User: The target is a bacterial putative plasmid maintenance system antidote protein.

Target sequence: MTSKSRNTTTKSTQRRPKLAPVHPGEILKETLDDFGLSMNRLAQEIRVPANRISAIVAGQRAITGETALRLGRYFGTTPAYWMNMQARYDLETARDEWEFRIESEIRPRSAA

Starting minibinder sequence: ELTRIRGVRELEDNGARPEDVLEEAIRHKREVRRAAEEAGLAEAALAPARRAKRRVRSMLIVLRYAYGVDFDYDYIMGELDAEDQ

This is the structural model for those sequences.
Amino acid sequence: MTSKSRNTTTKSTQRRPKLAPVHPGEILKETLDDFGLSMNRLAQEIRVPANRISAIVAGQRAITGETALRLGRYFGTTPAYWMNMQARYDLETARDEWEFRIESEIRPRSAA
Amino acid sequence: ELTRIRGVRELEDNGARPEDVLEEAIRHKREVRRAAEEAGLAEAALAPARRAKRRVRSMLIVLRYAYGVDFDYDYIMGELDAEDQ
């Protein structure tokens, strides 16, 4: 029996993630693989153009609210599941690109 | 055997605790790895073991990104990697 779970509670400290931002398309691709579904088949099932699915899986296109609704209906998740992953990706990529500059340019309102 | 979507549905529909969903994924990964070791680490047995480890990784990402629950990714994946050495 390993004691791996003892360390999991310390990670709620708001530290920057060390993991590179993960586009929700990666999770979608893994989901397709788990079900043995092609991107073309998914596109047919949820009534979207096939290139929308391939662009999302490639990390080139965001999951929109409409797409999240379709994916949630099809896979049996909430739409929020997909939207939250997209929002986190957007925030983490923006942090990687802009955080240093923003911190140097903007003083917090609650400065003592 | 269990897909990541099943774990997600347990969280959303059945009130499963995130730590229990994660522990189930880890337990499954360890079971599959043990079976591969008993089979002499043949490539046909290693593919399921690699998939099971990947599913633990994806579960950690999903819990963090979709549900805001942070587990120590580096620690957990590091332990699983070390166990496989």

All structures and binding changes here are computed predictions, not measurements.

The first trial is D72->P, in a binder loop where the aspartate rests against target K11. Is it a predicted upgrade over the starting design?

Model: Yes, it's an upgrade in predicted binding and becomes the reference. Proline makes no lasting target contact, and binder R64 loses target P17, so the contacts don't explain the gain. Proline may help by stiffening the loop.

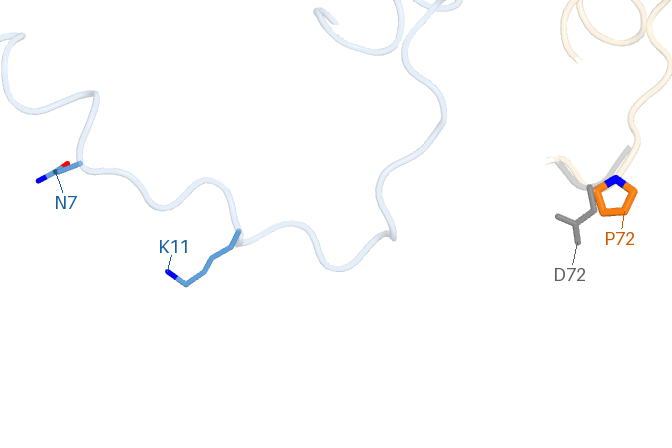
D72->P near target N7 and K11, with the old side chain gray, the new one orange and target residues blue. Each close-up shows one of several predicted models, with close polar atoms joined by dashes; the text goes by what most predictions agree on, which may be fewer bonds.

User: Binder R64, in helix 3, lies against the like-charged target R88 and hydrogen-bonds to it through its own backbone. Would R64->K be worth keeping?

Model: No, predicted binding declines. Lysine only grazes target R88, and binder R4 loses its bonds to target I27, E30 and T31. Arginine's broad, flat end may fit against R88 well enough to offset the repulsion.

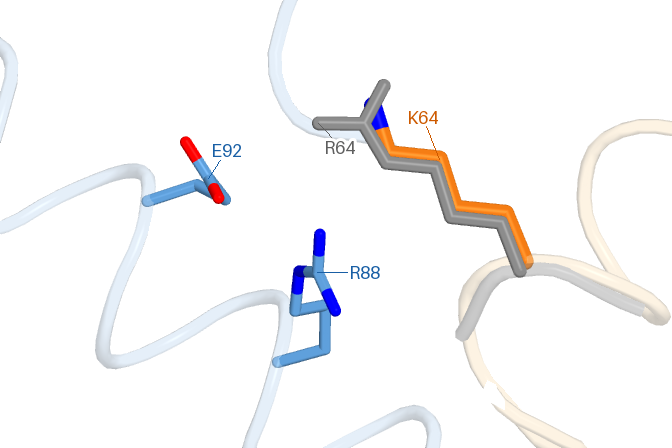
R64->K with target R88 and E92.

User: In binder helix 1, I5 touches target T31 and F35, while E12 touches target T77 and hydrogen-bonds to T78. Does I5->Y/E12->R leave affinity intact?

Model: No, predicted affinity drops sharply. The tyrosine finds no stable contact, and the arginine only brushes target T77, without the bonds to T78. Both may be too bulky here, though their effects can't be separated.

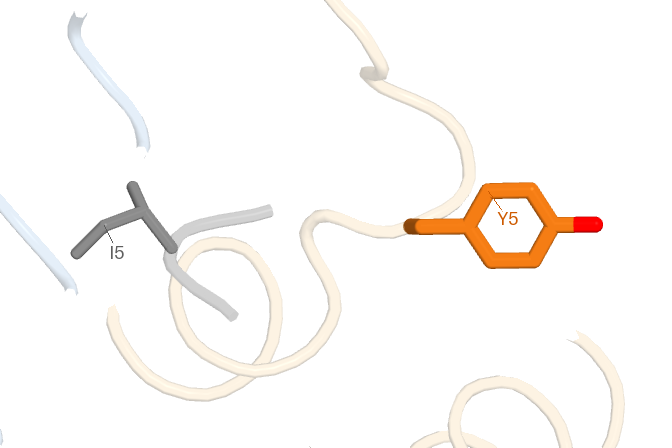
I5->Y, with the old binder overlaid on the new pose and no target residue close enough to draw.

User: Binder R4, in helix 1, forms a salt bridge with target E30 and hydrogen-bonds to target T31, Y81 and the I27 backbone. Is R4->L an upgrade over the reference?

Model: Yes, a large predicted upgrade, and this becomes the reference. Leucine gives up those bonds, and its backbone hydrogen-bonds to target D34. The contacts alone don't explain so large a gain. Possibly arginine's bonds fail to repay the cost of stripping water from its charge.

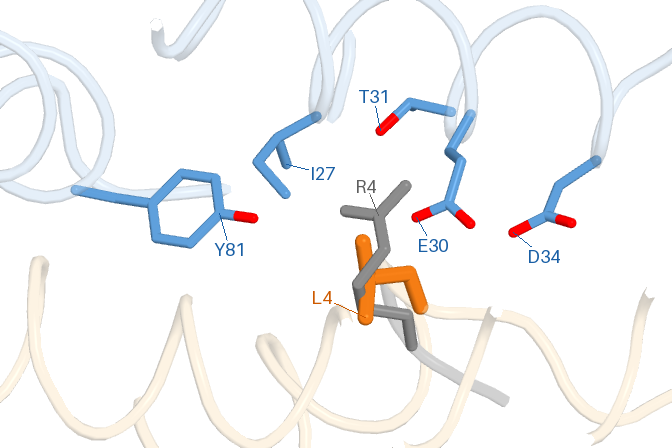
R4->L with target I27, E30, T31, D34 and Y81.

User: Binder V62, in helix 3, sits against target I27 and Y81. Would V62->M be worth adopting?

Model: Not especially; predicted binding barely changes, so valine stays. Methionine keeps target Y81 but loses I27, while binder R64 gains a salt bridge to target E92. The longer, flexible chain seems tolerated without fitting any better.

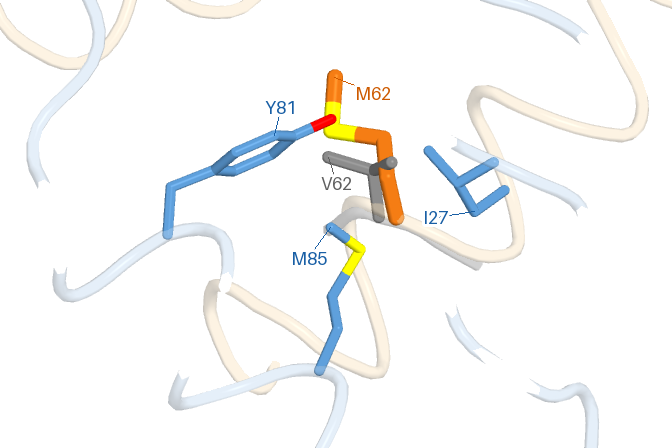
V62->M with target I27, Y81 and M85.

User: Binder I5 now touches target T31, F35 and F75, and binder S58, in helix 3, hydrogen-bonds to target E30. Does affinity hold with I5->Q/S58->A?

Model: No, modelled affinity drops. Glutamine keeps target T31 and F35 and gains hydrogen bonds to T31 and, through its backbone, D34, but loses F75. Alanine cannot hydrogen-bond to target E30. A polar amide may suit the aromatic patch poorly, but either mutation could be responsible.

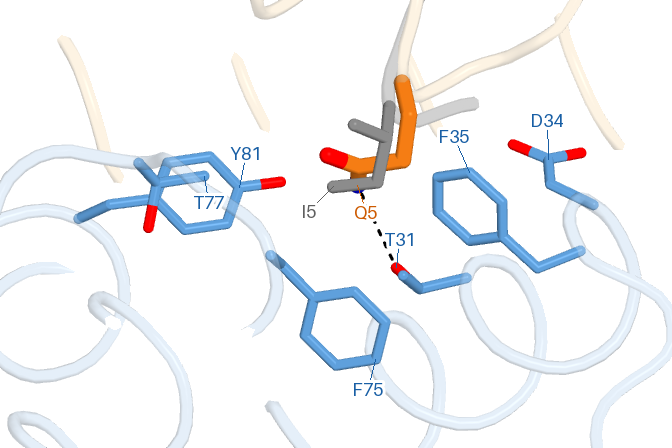
I5->Q with nearby target residues, including T31, D34, F35 and F75.

User: Binder I61, in helix 3, nestles against target L19 and V22. Is I61->Y an upgrade?

Model: No, it's a predicted downgrade. Tyrosine touches the same pair, but binder R64 loses its backbone bond to target R88, and binder Y65 loses target Y89. Binder R57 also switches from target E26 to E30. The larger ring probably nudges the helix out of position.

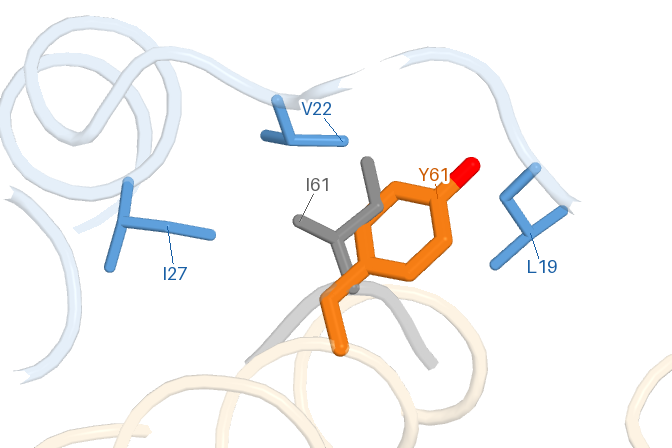
I61->Y with target L19, V22 and I27.

User: In binder helix 3, V62 contacts target I27 and Y81, and binder Y67 also meets Y81. Would V62->I/Y67->F be worth keeping?

Model: Yes, predicted binding improves, and both mutations join the reference. The new residues keep the same partners, and binder T3 gains contact with target F35. An extra methyl group and one less hydroxyl may suit this nonpolar surface, though neither mutation can be credited alone.

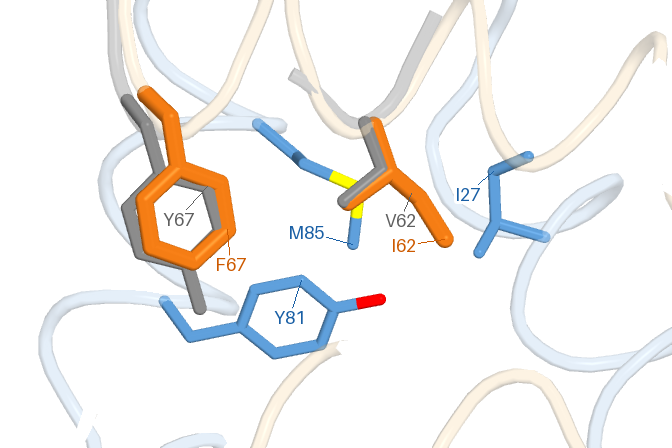
V62->I/Y67->F with target I27, Y81 and M85.

User: In binder helix 1, V8 lies against target T77 and Y81, while binder D13 only skims target G76. Does V8->M/D13->S leave affinity intact?

Model: No, computed affinity falls. Methionine keeps valine's partners, serine has no lasting contact, and binder R9 loses target G76. Methionine might crowd the site, or serine might weaken the helix; the contacts don't settle it.

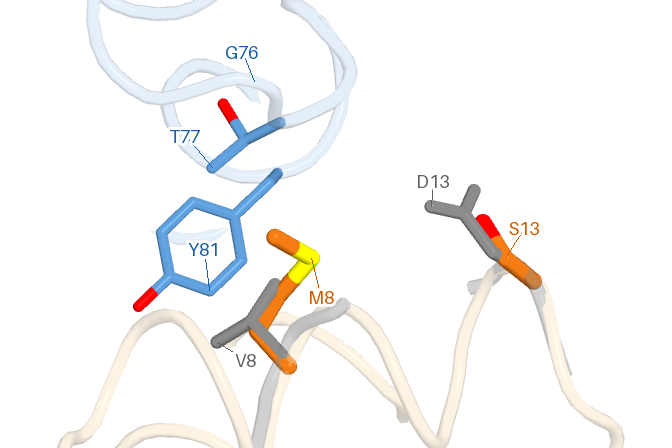
V8->M/D13->S with target G76, T77 and Y81.

User: Binder R64 now contacts target R88 and forms a salt bridge with E92. Binder A66, in the same helix, touches target Y81, and its backbone hydrogen-bonds to target N84. Is R64->K/A66->L an upgrade?

Model: No, it's a large predicted downgrade. Lysine retains only the backbone bond to target R88. Leucine touches target Y81, N84 and M85 but loses the N84 hydrogen bond, and binder E12 loses its bonds to target T78. Lysine was unfavorable alone, and leucine's bulk may add to the harm.

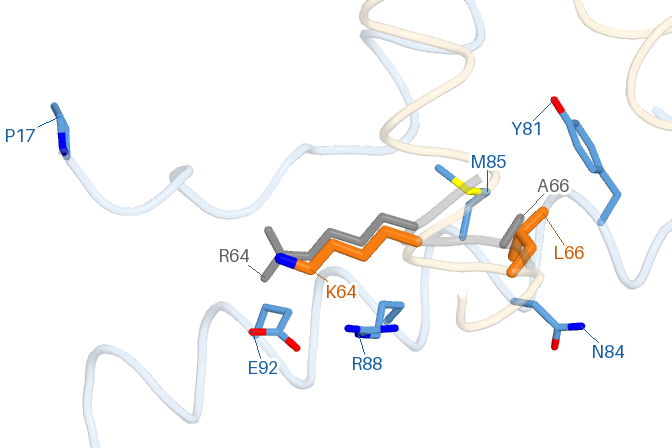
R64->K/A66->L with target residues including Y81, N84, M85, R88 and E92.

User: Binder I61 now touches target L19, V22 and I27, while binder A66 still meets target Y81 and N84. Would I61->M/A66->V be worth adopting?

Model: No, predicted binding declines steeply. Methionine loses target I27, valine loses the backbone bond to target N84, and binder Y65 pulls away from target M85 and Y89. The pair may disturb how helix 3 sits, with each mutation's share unknown.

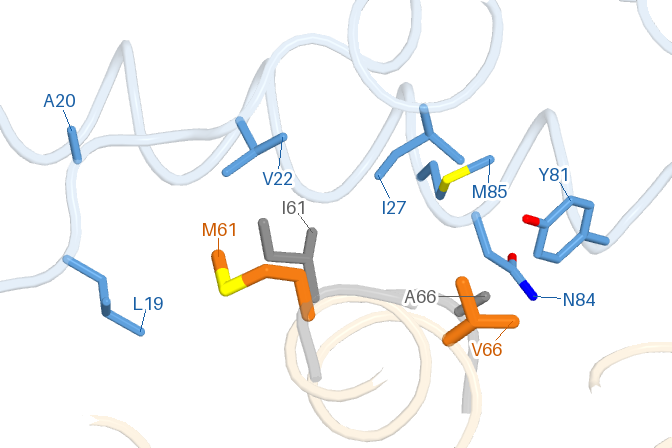
I61->M/A66->V with target residues including L19, V22, I27, Y81 and N84.

User: In the reference, binder S58 only brushes target I27 and E30. Does S58->H leave affinity intact?

Model: Yes, predicted affinity is about the same, and serine stays. Histidine lies against target E26, I27 and E30 and hydrogen-bonds to both glutamates. Those bonds may simply replace ones the glutamates make with water.

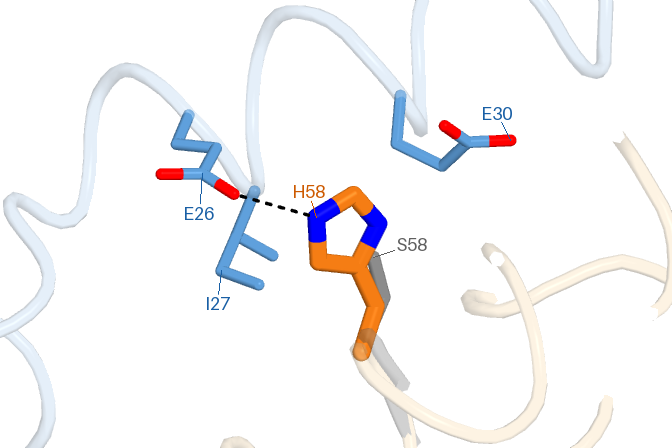
S58->H with target E26, I27 and E30.

User: Binder R55, in helix 3, forms a salt bridge with target D34, a turn away from the binder's lightly engaged S58. Is R55->E/S58->V an upgrade?

Model: No, it's a major downgrade in modelled binding. Glutamate puts a negative charge beside target D34, valine touches target E30, and binder T3 loses target D34 and F35. Charge repulsion is a likely cause, although valine may contribute.

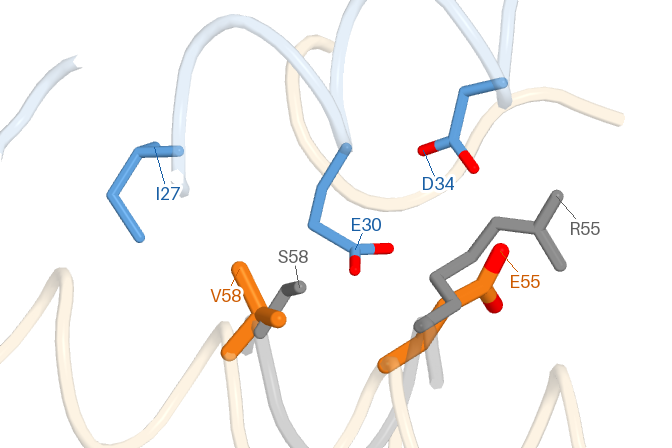
R55->E/S58->V with target I27, E30 and D34.

User: Would A66->L alone be worth keeping, replacing the binder alanine that touches target Y81 and bonds to N84?

Model: No, binding is expected to decline. Leucine again reaches target Y81, N84 and M85 at the expense of the backbone hydrogen bond. Binder I5 also loses target F35, and binder V8 loses target T77. This suggests that bulk at position 66 shifts the binder enough to disturb helix 1.

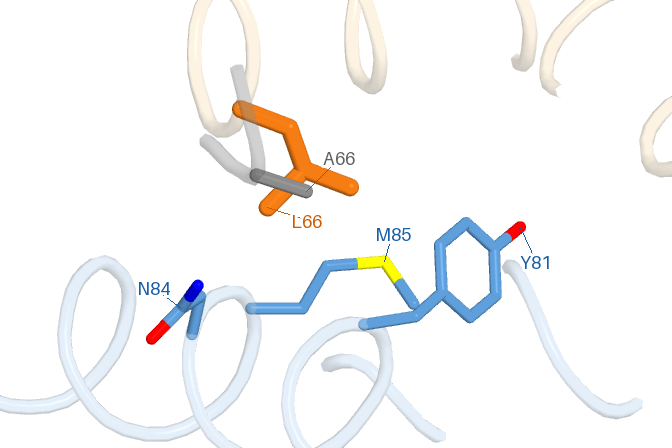
A66->L with target Y81, N84 and M85.

User: Binder E12 hydrogen-bonds to the side chain and backbone of target T78, and binder A66 sits by target Y81 and N84. Does affinity hold with E12->N/A66->S?

Model: Yes, computed affinity is essentially intact, and the reference stands. Asparagine scarcely reaches target T78, while serine keeps alanine's contacts and adds a hydrogen bond to the target Y81 backbone. Either the T78 bonds matter little, or the small serine makes up for them.

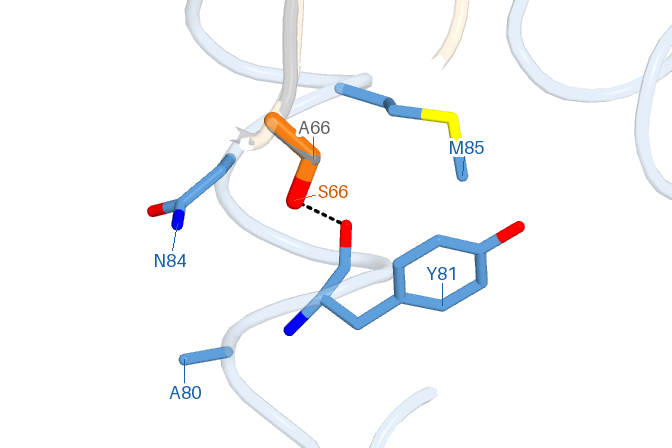
A66->S with target A80, Y81, N84 and M85.

User: Binder Y65, in helix 3, touches target V22, M85, R88 and Y89 and hydrogen-bonds to the V22 backbone. Is Y65->A an upgrade?

Model: No, it's a sideways move in predicted binding, so tyrosine stays. Alanine keeps only target M85 and R88, while binder S58 gains a hydrogen bond to target E30. The ring apparently contributes less than its contacts suggest.

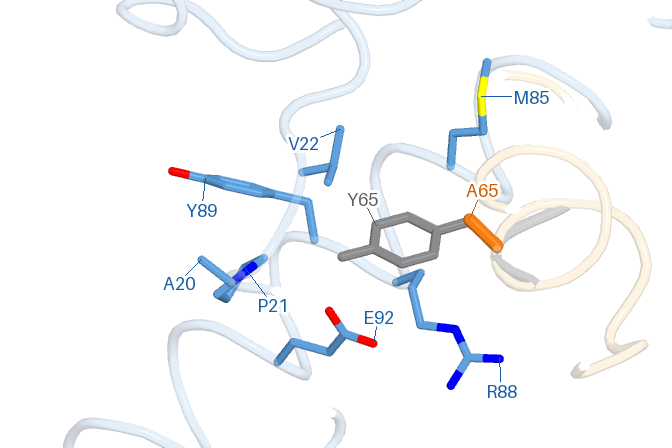
Y65->A with target residues including V22, M85, R88 and Y89.

User: Binder L4 touches target E30 and bonds through its backbone to target D34, while binder Y65 spans target V22, M85, R88 and Y89. Would L4->R/Y65->N be worth adopting?

Model: No, predicted binding declines greatly. Arginine forms salt bridges with target E30 and D34, and asparagine retains only target M85 and R88. Since leucine far outperformed arginine earlier and losing the ring was tolerated, position 4 is the likelier cause, though asparagine may carry its own cost.

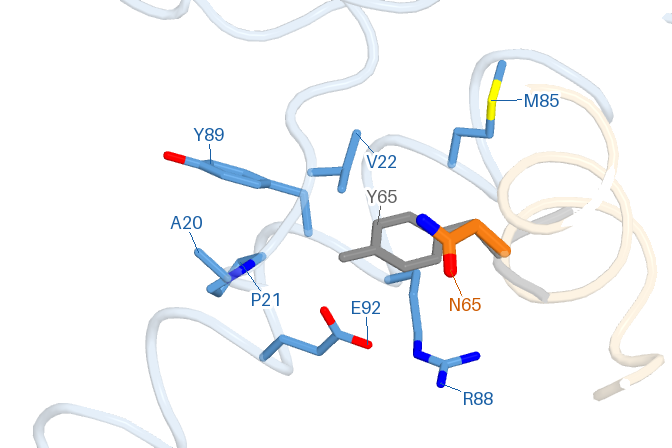
Y65->N with target residues including V22, M85, R88 and Y89.

User: Which design comes out best overall?

Model: The one carrying R4->L/V62->I/Y67->F/D72->P, which is predicted to bind far better than the start and has a confidently modelled interface.

Its sequence: ELTLIRGVRELEDNGARPEDVLEEAIRHKREVRRAAEEAGLAEAALAPARRAKRRVRSMLIILRYAFGVDFPYDYIMGELDAEDQ

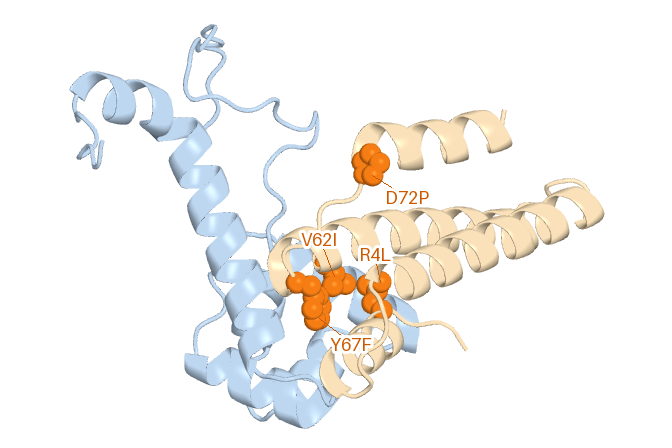
The whole final complex, with the target pale blue, the binder pale orange and side chains that differ from the start as orange spheres.

User: What does this target want from a binder?

Model: The predictions favor nonpolar side chains of well-matched size on two binder helices. In helix 1, that means leucine over arginine at position 4. Paired mutations also suggest keeping binder I5 against target F35 and F75, and binder V8 against target T77 and Y81.

In helix 3, they favor isoleucine at 61 against target L19, V22 and I27, the binder pair I62 and F67 around target Y81, and a small residue at 66 that preserves the backbone bond to target N84. Arginine is preferred to lysine at binder position 64, beside target R88 and E92, and appears useful at 55, facing target D34. Proline is favored in the binder loop at 72, while positions 58 and 65 tolerate histidine and alanine, respectively.

The predictions argue against tyrosine at binder position 61, leucine at 66 and, probably, negative charge near target D34. Extra contacts alone are a poor guide, since several variants add them with no gain in predicted binding.